# Interface mutations in a nanobody designed against a cytidylate kinase-like protein

The target was a cytidylate kinase-like family protein from Eubacteriales: MKARTITISRQYGSGGHEVAKKLSEALGLPCYDNEVISLAAKESGAQLWEFQMAENLRDTNFIYNLSMIAPHSDIQEEPYSVKLFRAQSEAMAELAGRGPAVFVGRCGNFVLRQDPEAVHFFICGSLTKRTERAVAQYGLAERGAQREVDRVDRQRAAYYGVNTNWRWGDGSYYDLVINTDRLGVDGAVATILDYLNQLE

The starting nanobody, numbered sequentially along its chain, was: QVQLQESGGGLVQAGGSLRLSCAASGSVSSIVSTGWYRQAPGKEREFVAAIDTDDSTDYRDSVKGRFTISRDNAKNTVYLQMNSLKPEDTAVYYCAALSKRGYDFSDYWGQGTQVTVSS

Predicted starting complex, target first:
């Protein structure tokens, strides 16, 4: 099987990060998640905490709404959130240049869209199943859990949309979209491995 | 799942001091970092200071030496001591908490507290 860079985007609670870790182990590839990419990007002068908060630091809807209403986008100075996204994108590209790897989140399917050997996956599930995983495995409080899961995904979708102008989770931007409700994490990993094998 | 409530804002003369408080409630054990942002009219929200669970701190350069962030774990409260205040420090100050649940981070924000520094 040819070693390829892989990007994993995912809904909160879908098991996508677990899929990425297991895939990394199965393929013998490094796995770069939000935290690792943020550390690599920190050399741009921003603090690690700012990168971790970047999906949510801006009130993305607030800033986006101002841009849409007031066409003073002639402002020469770019927003700080744009500088953070560029720093993370450059870090991701630099890490990808070191060899094939698994990337989790951070708009990886957009950032690496020009790499003809990269393969892009979206891991999803029903709100019910994702909420169950978050409560059982991630310690999310049962009361209000479903609302919290939905809130996190809305923020991801907004962050993705502002930085890429693409629709988060739109199947046309991924090589395969996998729902983990029936297959679980291990089944999704097996499916991805089969998909990669077919590309040979 | 985390609620944040700021207090301690107000009007103060240049050179004066204020102490902001951010009380966290709900699923507080998931919080890995708490910090402060501020937003002046017509400007982007900007980082001020943050404190991690290991008490590591970080500050915006323009406030280093004047502002001190600290935490009281027994009260689930984070403080921002603001000394030598300048008119440029006038803004709405927001408490923010970064929570880790599984492999993902989520943030929570307070409603904000106004700080006004007069000449």
């Amino acid at each position: 099987m040819k070693a390829r860079t892989i990007t994993i985007s995912r809904q909160y609670g879908s098991g996508g990060h677990e899929v990425a870790k297991k895939l990394s182990e199965a393929l013998g590839l490094p796995c770069y998640d939000n935290e690792v990419i943020s550390l690599a990007a920190k050399e741009s002068g921003a603090q690690l905490w700012e990168f971790q908060m970047a999906e949510n630091l801006r009130d993305t809807n607030f800033i986006y709404n101002l841009s849409m209403i007031a066409p003073h986008s002639d402002i020469q100075e770019e927003p700080y959130s744009v500088k953070l996204f560029r720093a993370q994108s450059e870090a991701m590209a630099e890490l990808a240049g070191r060899g094939p790897a698994v990337f989790v989140g951070r708009c990886g399917n957009f950032v690496l869209r020009q790499d003809p050997e990269a393969v892009h996956f979206f891991i999803c599930g029903s709100l019910t199943k994702r909420t169950e995983r978050a409560v059982a495995q991630y310690g999310l409080a049962e009361r209000g859990a479903q609302r919290e899961v939905d809130r996190v995904d809305r923020q991801r979708a907004a962050y993705y949309g502002v930085n890429t102008n693409w629709r988060w989770g739109d199947g046309s931007y991924y090589d395969l979209v996998i729902n983990t409700d029936r297959l679980g994490v291990d089944g999704a990993v097996a499916t991805i491995l089969d998909y990669l094998n077919q590309l040979e | 799942q985390v609620q944040l409530q700021e207090s301690g804002g107000g009007l103060v003369q240049a050179g004066g001091s204020l102490r902001l408080s951010c009380a966290a409630s709900g699923s507080v054990s998931s919080i890995v970092s708490t910090g402060w942002y501020r937003q002046a009219p017509g400007k982007e929200r900007e980082f001020v200071a943050a404190i991690d669970t290991d008490d590591s701190t970080d500050y915006r350069d323009s406030v280093k030496g004047r502002f001190t962030i600290s935490r009281d774990n027994a009260k689930n409260t984070v403080y921002l001591q603001m000394n030598s205040l300048k008119p440029e420090d006038t803004a709405v100050y927001y408490c923010a908490a970064l929570s880790k649940r599984g492999y993902d981070f989520s943030d929570y924000w307070g409603q904000g507290t106004q700080v006004t520094v007069s000449s």

All structures and binding effects described here were computed and would need experiments to confirm them.

## The middle and end of CDR3

The Y108R variant, mutated at the end of CDR3, was expected to be a weaker binder than the starting sequence, which remained the working design. Tyr108 had rested against the target's Glu148 and hydrogen-bonded to it. Arginine can pair with glutamate, but this variant could not be placed reliably on the target, suggesting that opposite charge was no substitute for the tyrosine ring and its hydroxyl.

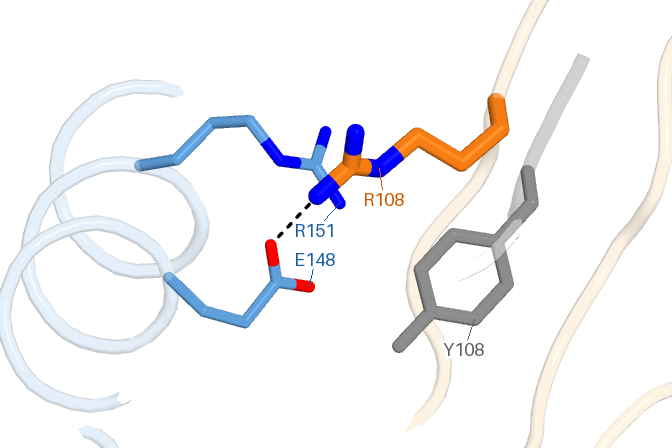
Y108R beside target Glu148 and Arg151, with the old side chain in gray, the new one in orange and target residues in blue. In every panel, a dashed line is a polar contact in that particular model; only those that persist from model to model count as bonds in the text.

R101F, also in CDR3, gave a stronger predicted binder and became the working design. Arg101 had touched the target's Gly139 and Leu140, with a hydrogen bond to the Gly139 backbone. Phe101 gave up that bond, kept the packing and extended it to Tyr138, while the binder's Gln1 lost a hydrogen bond to the backbone of target Arg143. Covering this largely nonpolar patch with a ring probably outweighed the polar losses.

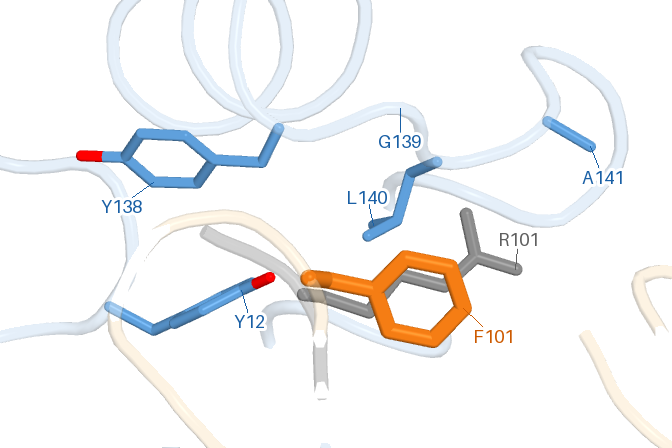
R101F with target Tyr12, Tyr138, Gly139 and Leu140.

With S106L added, the nanobody was expected to be a stronger binder again, and the mutation was carried forward. Ser106 had hydrogen-bonded to target Glu148, whereas leucine lay against both Glu148 and Val152, plausibly filling space that serine was too small to occupy. Elsewhere, the binder's Phe101 gained a backbone hydrogen bond to target Tyr12, and its Glu44 lost one to the backbone of target Tyr80.

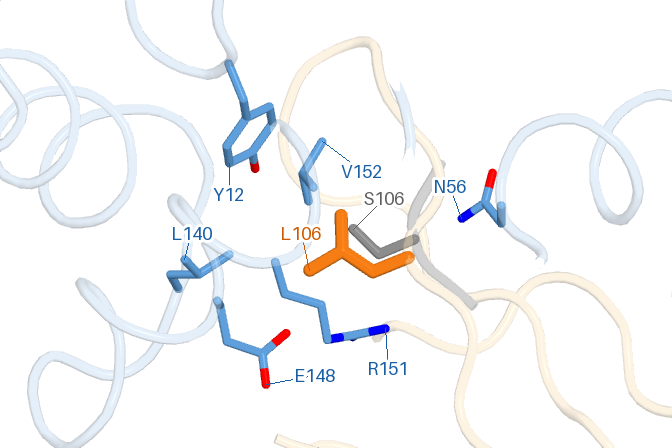
S106L among target Tyr12, Glu148, Arg151 and Val152.

## The start of CDR3 and neighboring CDR2

L98N, near the start of CDR3, was expected to make a far weaker binder and was dropped. Leu98 had nestled against Trp49, Gln52 and Met53 on a target helix, and with asparagine no dependable binding arrangement emerged. Asparagine is branched like leucine, but its polar amide probably suited the tryptophan and methionine surfaces poorly.

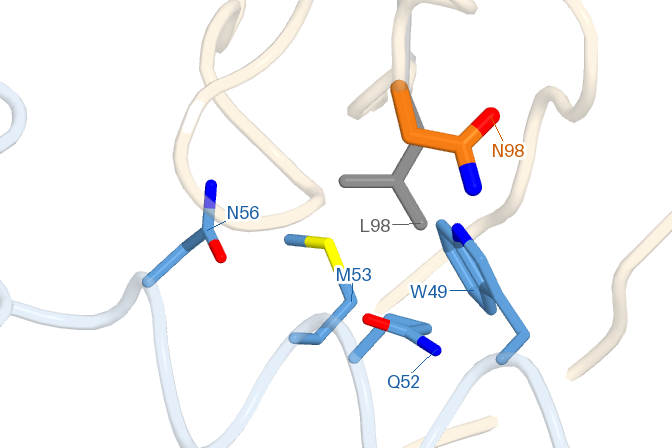
L98N laid onto the working design's pose, near target Trp49, Gln52 and Met53.

The L98M variant was also predicted to be a much weaker binder than the working design. Methionine preserved the hydrophobic character of the side chain facing target Trp49 and Met53, yet the complex could not be modelled with confidence. The site therefore appeared to depend on leucine's compact, branched shape as well as its nonpolar surface.

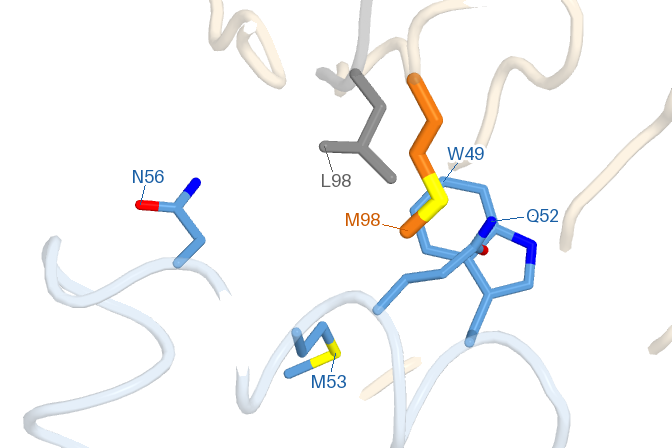
L98M facing target Trp49, Gln52, Met53 and Asn56.

In CDR2, D58T left the expected binding strength about the same and was not adopted. Threonine leaned on target Gln47 as aspartate had, so this contact seemed not to need a negative charge. The binder's Glu44 picked up contact with target Pro79 and a hydrogen bond to the Tyr80 backbone, without evident benefit.

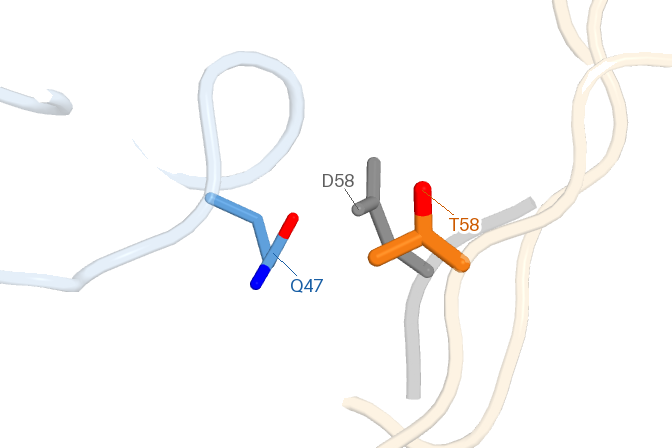
D58T next to target Gln47.

Back in CDR3, L98D yielded a far weaker predicted binder, and leucine stayed. No reliable complex was obtained. In leucine's place against target Trp49, Gln52 and Met53, aspartate would have had to shed water with no positive partner among them, a likely penalty on top of the lost hydrophobic fit.

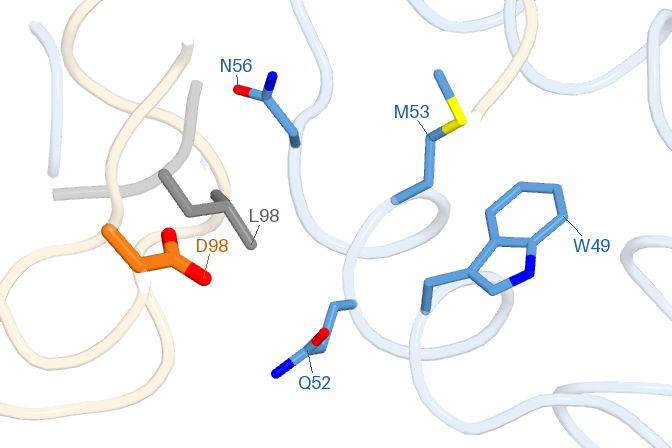
L98D with target Trp49, Gln52, Met53 and Asn56.

## CDR3 positions 103 to 108

The D104Y variant was expected to be a far weaker binder and was set aside. Asp104 had formed salt bridges with target Arg10 and Arg156 while touching Tyr12. Tyrosine made contact with Tyr12, Val152 and Arg156 but formed no salt bridge. The nanobody also shifted, and its Phe101 came away from target Tyr138. Extra packing apparently could not replace charge pairing at this basic site.

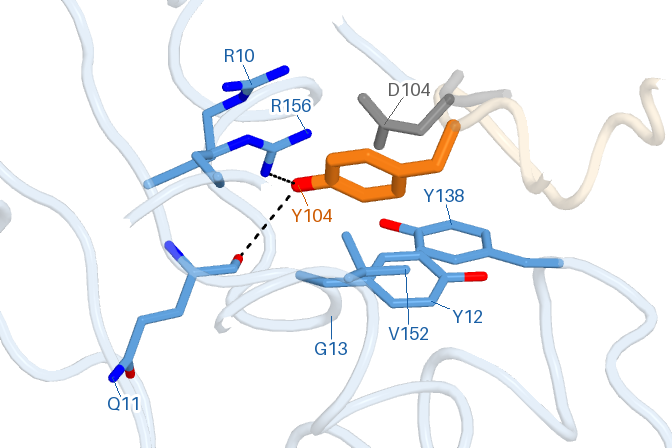
D104Y among target Arg10, Tyr12, Val152 and Arg156.

Y108G produced a much weaker predicted binder, leaving the working design unchanged. Glycine removed both the ring and the hydroxyl that had engaged target Glu148, and the nanobody's placement became uncertain. Added backbone flexibility may have contributed, but together with the arginine variant this pointed to a specific role for tyrosine.

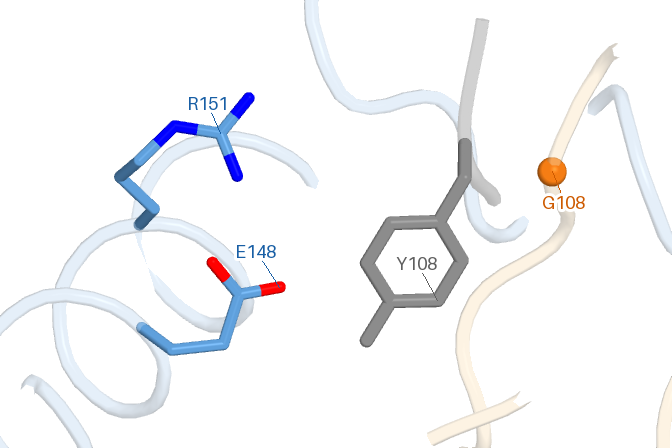
Y108G beside target Glu148 and Arg151.

The Y103N variant was expected to bind about as well as the working design, which kept its tyrosine. Tyr103 had lain across target His17, Glu18 and Lys21, while asparagine touched His17 and hydrogen-bonded to Lys21. New hydrogen bonds also joined binder Ser33 to target Trp49, and the backbone of binder Gly102 to that of target Tyr138. These polar gains may have offset the smaller contact surface.

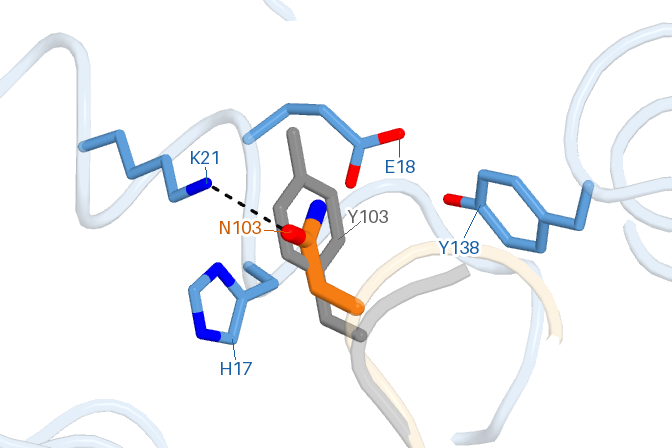
Y103N with target His17, Glu18, Lys21 and Tyr138.

D107W was predicted to give a weaker binder and was not retained. Besides touching target Asn56, Asp107 had made a salt bridge and a backbone hydrogen bond with Arg151, and a hydrogen bond with Gln155. Tryptophan exchanged this polar network for packing against Gln52, Met53 and Asn56. Binder Gly102 gained a backbone hydrogen bond to target Tyr138, but binder Leu98 lost contact with target Met53, so the bulky indole may also have competed with leucine for that surface.

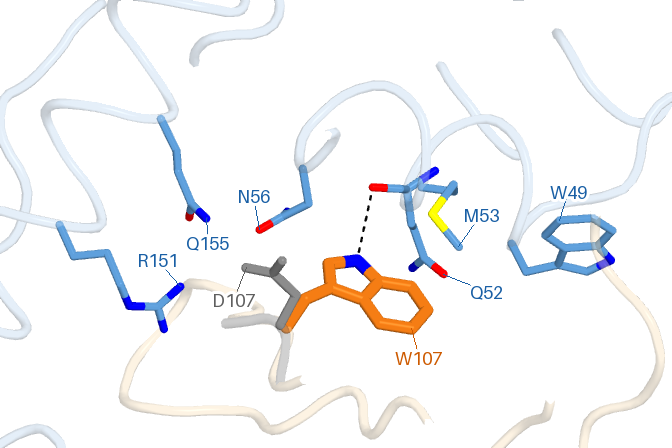
D107W among target Gln52, Met53, Asn56, Arg151 and Gln155.

The F105L variant was expected to be a stronger binder and became the working design. Phe105 had sat against target Gln52, with a backbone hydrogen bond to Asn56. Leucine kept only the Gln52 contact, while binder Ser33 gained a hydrogen bond to target Trp49. That bond had also appeared with Y103N to no net advantage, so the contacts did not clearly explain the improvement.

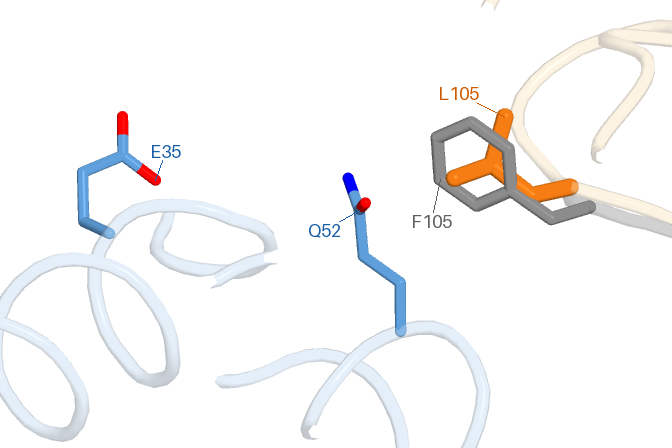
F105L near target Glu35 and Gln52.

With D104K, the nanobody was expected to be a far weaker binder, and aspartate was kept. The salt bridges to target Arg10 and Arg156 disappeared, and lysine found no lasting partner, probably because the arginines repelled its positive charge. The nanobody moved on the target, separating its Ser33 and Ala96 from target Trp49 and its Tyr37 from target Leu57.

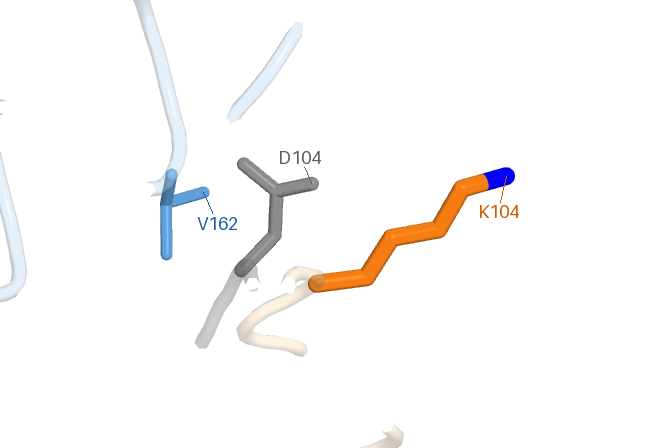
D104K with the working design laid onto the variant's pose, showing target Val162.

D104F likewise made for a much weaker predicted binder and was discarded. Phenylalanine offered no charge to pair with target Arg10 and Arg156, and no convincing complex was found. Since both aromatic residues and lysine had fared poorly here, loss of the carboxylate was the simplest shared explanation.

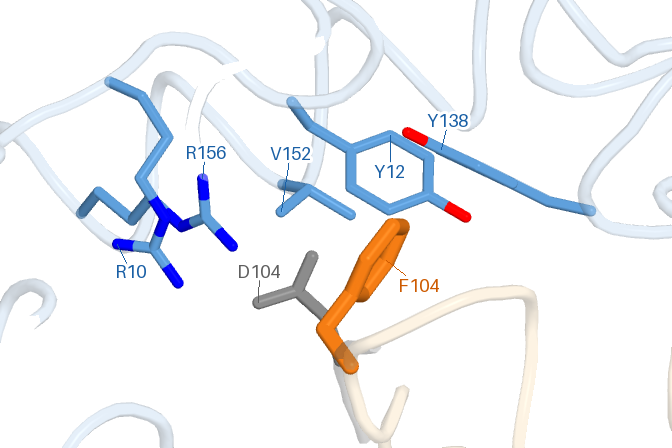
D104F laid onto the working design's pose, near target Arg10, Tyr12 and Arg156.

## CDR2 and CDR1

The CDR2 mutation D58T, now made in the working design containing Leu105, was again expected to give a comparable binder and was not carried forward. Either side chain touched target Gln47, and no contacts changed elsewhere. The position thus appeared to tolerate this exchange in both backgrounds.

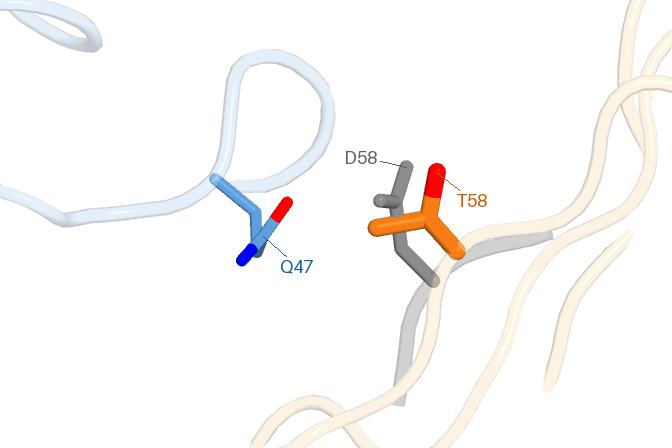
D58T beside target Gln47.

In CDR1, G35R was expected to produce a weaker binder, so glycine remained. Gly35 had only grazed target Trp49. Arginine pressed against it, but the nanobody shifted, and binder Ser33, Tyr37 and Phe47 lost their respective interactions with target Trp49, Leu57 and Glu50. In return, binder Glu44 and Arg45 reached target Ile69 and Phe62, and the backbone of binder Leu105 hydrogen-bonded to target Asn56. Glycine probably served by leaving room for the tryptophan.

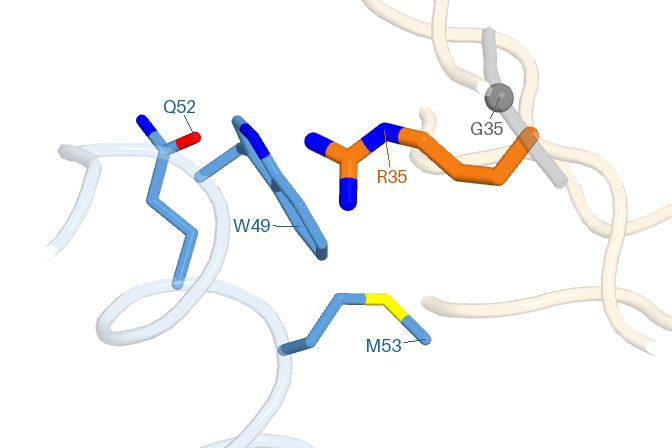
G35R with target Trp49, Gln52 and Met53.

## The whole interface

The best design combined R101F, S106L and F105L and was expected to be a far stronger binder than the starting nanobody, with a confidently modelled interface.

Its sequence was: QVQLQESGGGLVQAGGSLRLSCAASGSVSSIVSTGWYRQAPGKEREFVAAIDTDDSTDYRDSVKGRFTISRDNAKNTVYLQMNSLKPEDTAVYYCAALSKFGYDLLDYWGQGTQVTVSS

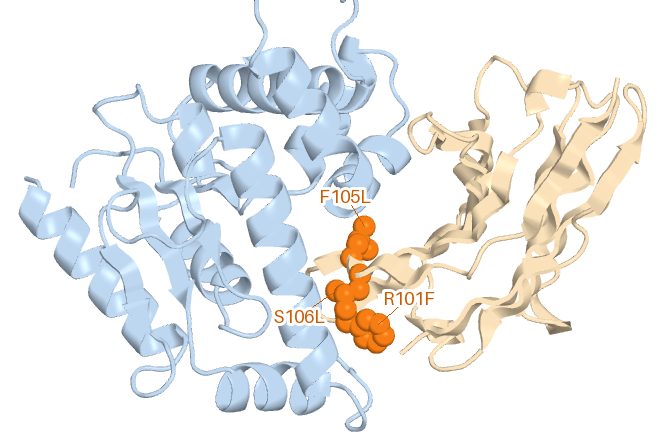
The final complex, with the target in pale blue, the binder in pale orange and side chains that differ from the start as orange spheres.

The predictions favored an interface carried largely by CDR3, with each side chain matched to its patch of target. The most sensitive binder positions called for aspartate at 104 against target Arg10 and Arg156, leucine at 98 against target Trp49, Gln52 and Met53, and tyrosine at 108 against target Glu148. Aspartate was also preferred at 107, facing target Arg151 and Gln155.

Around these anchors, predicted binding improved with phenylalanine at 101 over target Tyr138 to Leu140, leucine at 106 reaching target Val152, and leucine in place of phenylalanine at 105. Threonine at 58 and asparagine at 103 were tolerated without gain. The binder's framework residues Tyr37, Phe47 and Trp109 added aromatic packing around target Trp49 and Met53, although they were never varied.

The predictions disfavored removing or reversing the negative charges that faced the target's arginines, replacing Tyr108 with arginine or glycine, exchanging Leu98 even for methionine, and crowding target Trp49 with a long, charged side chain at binder position 35.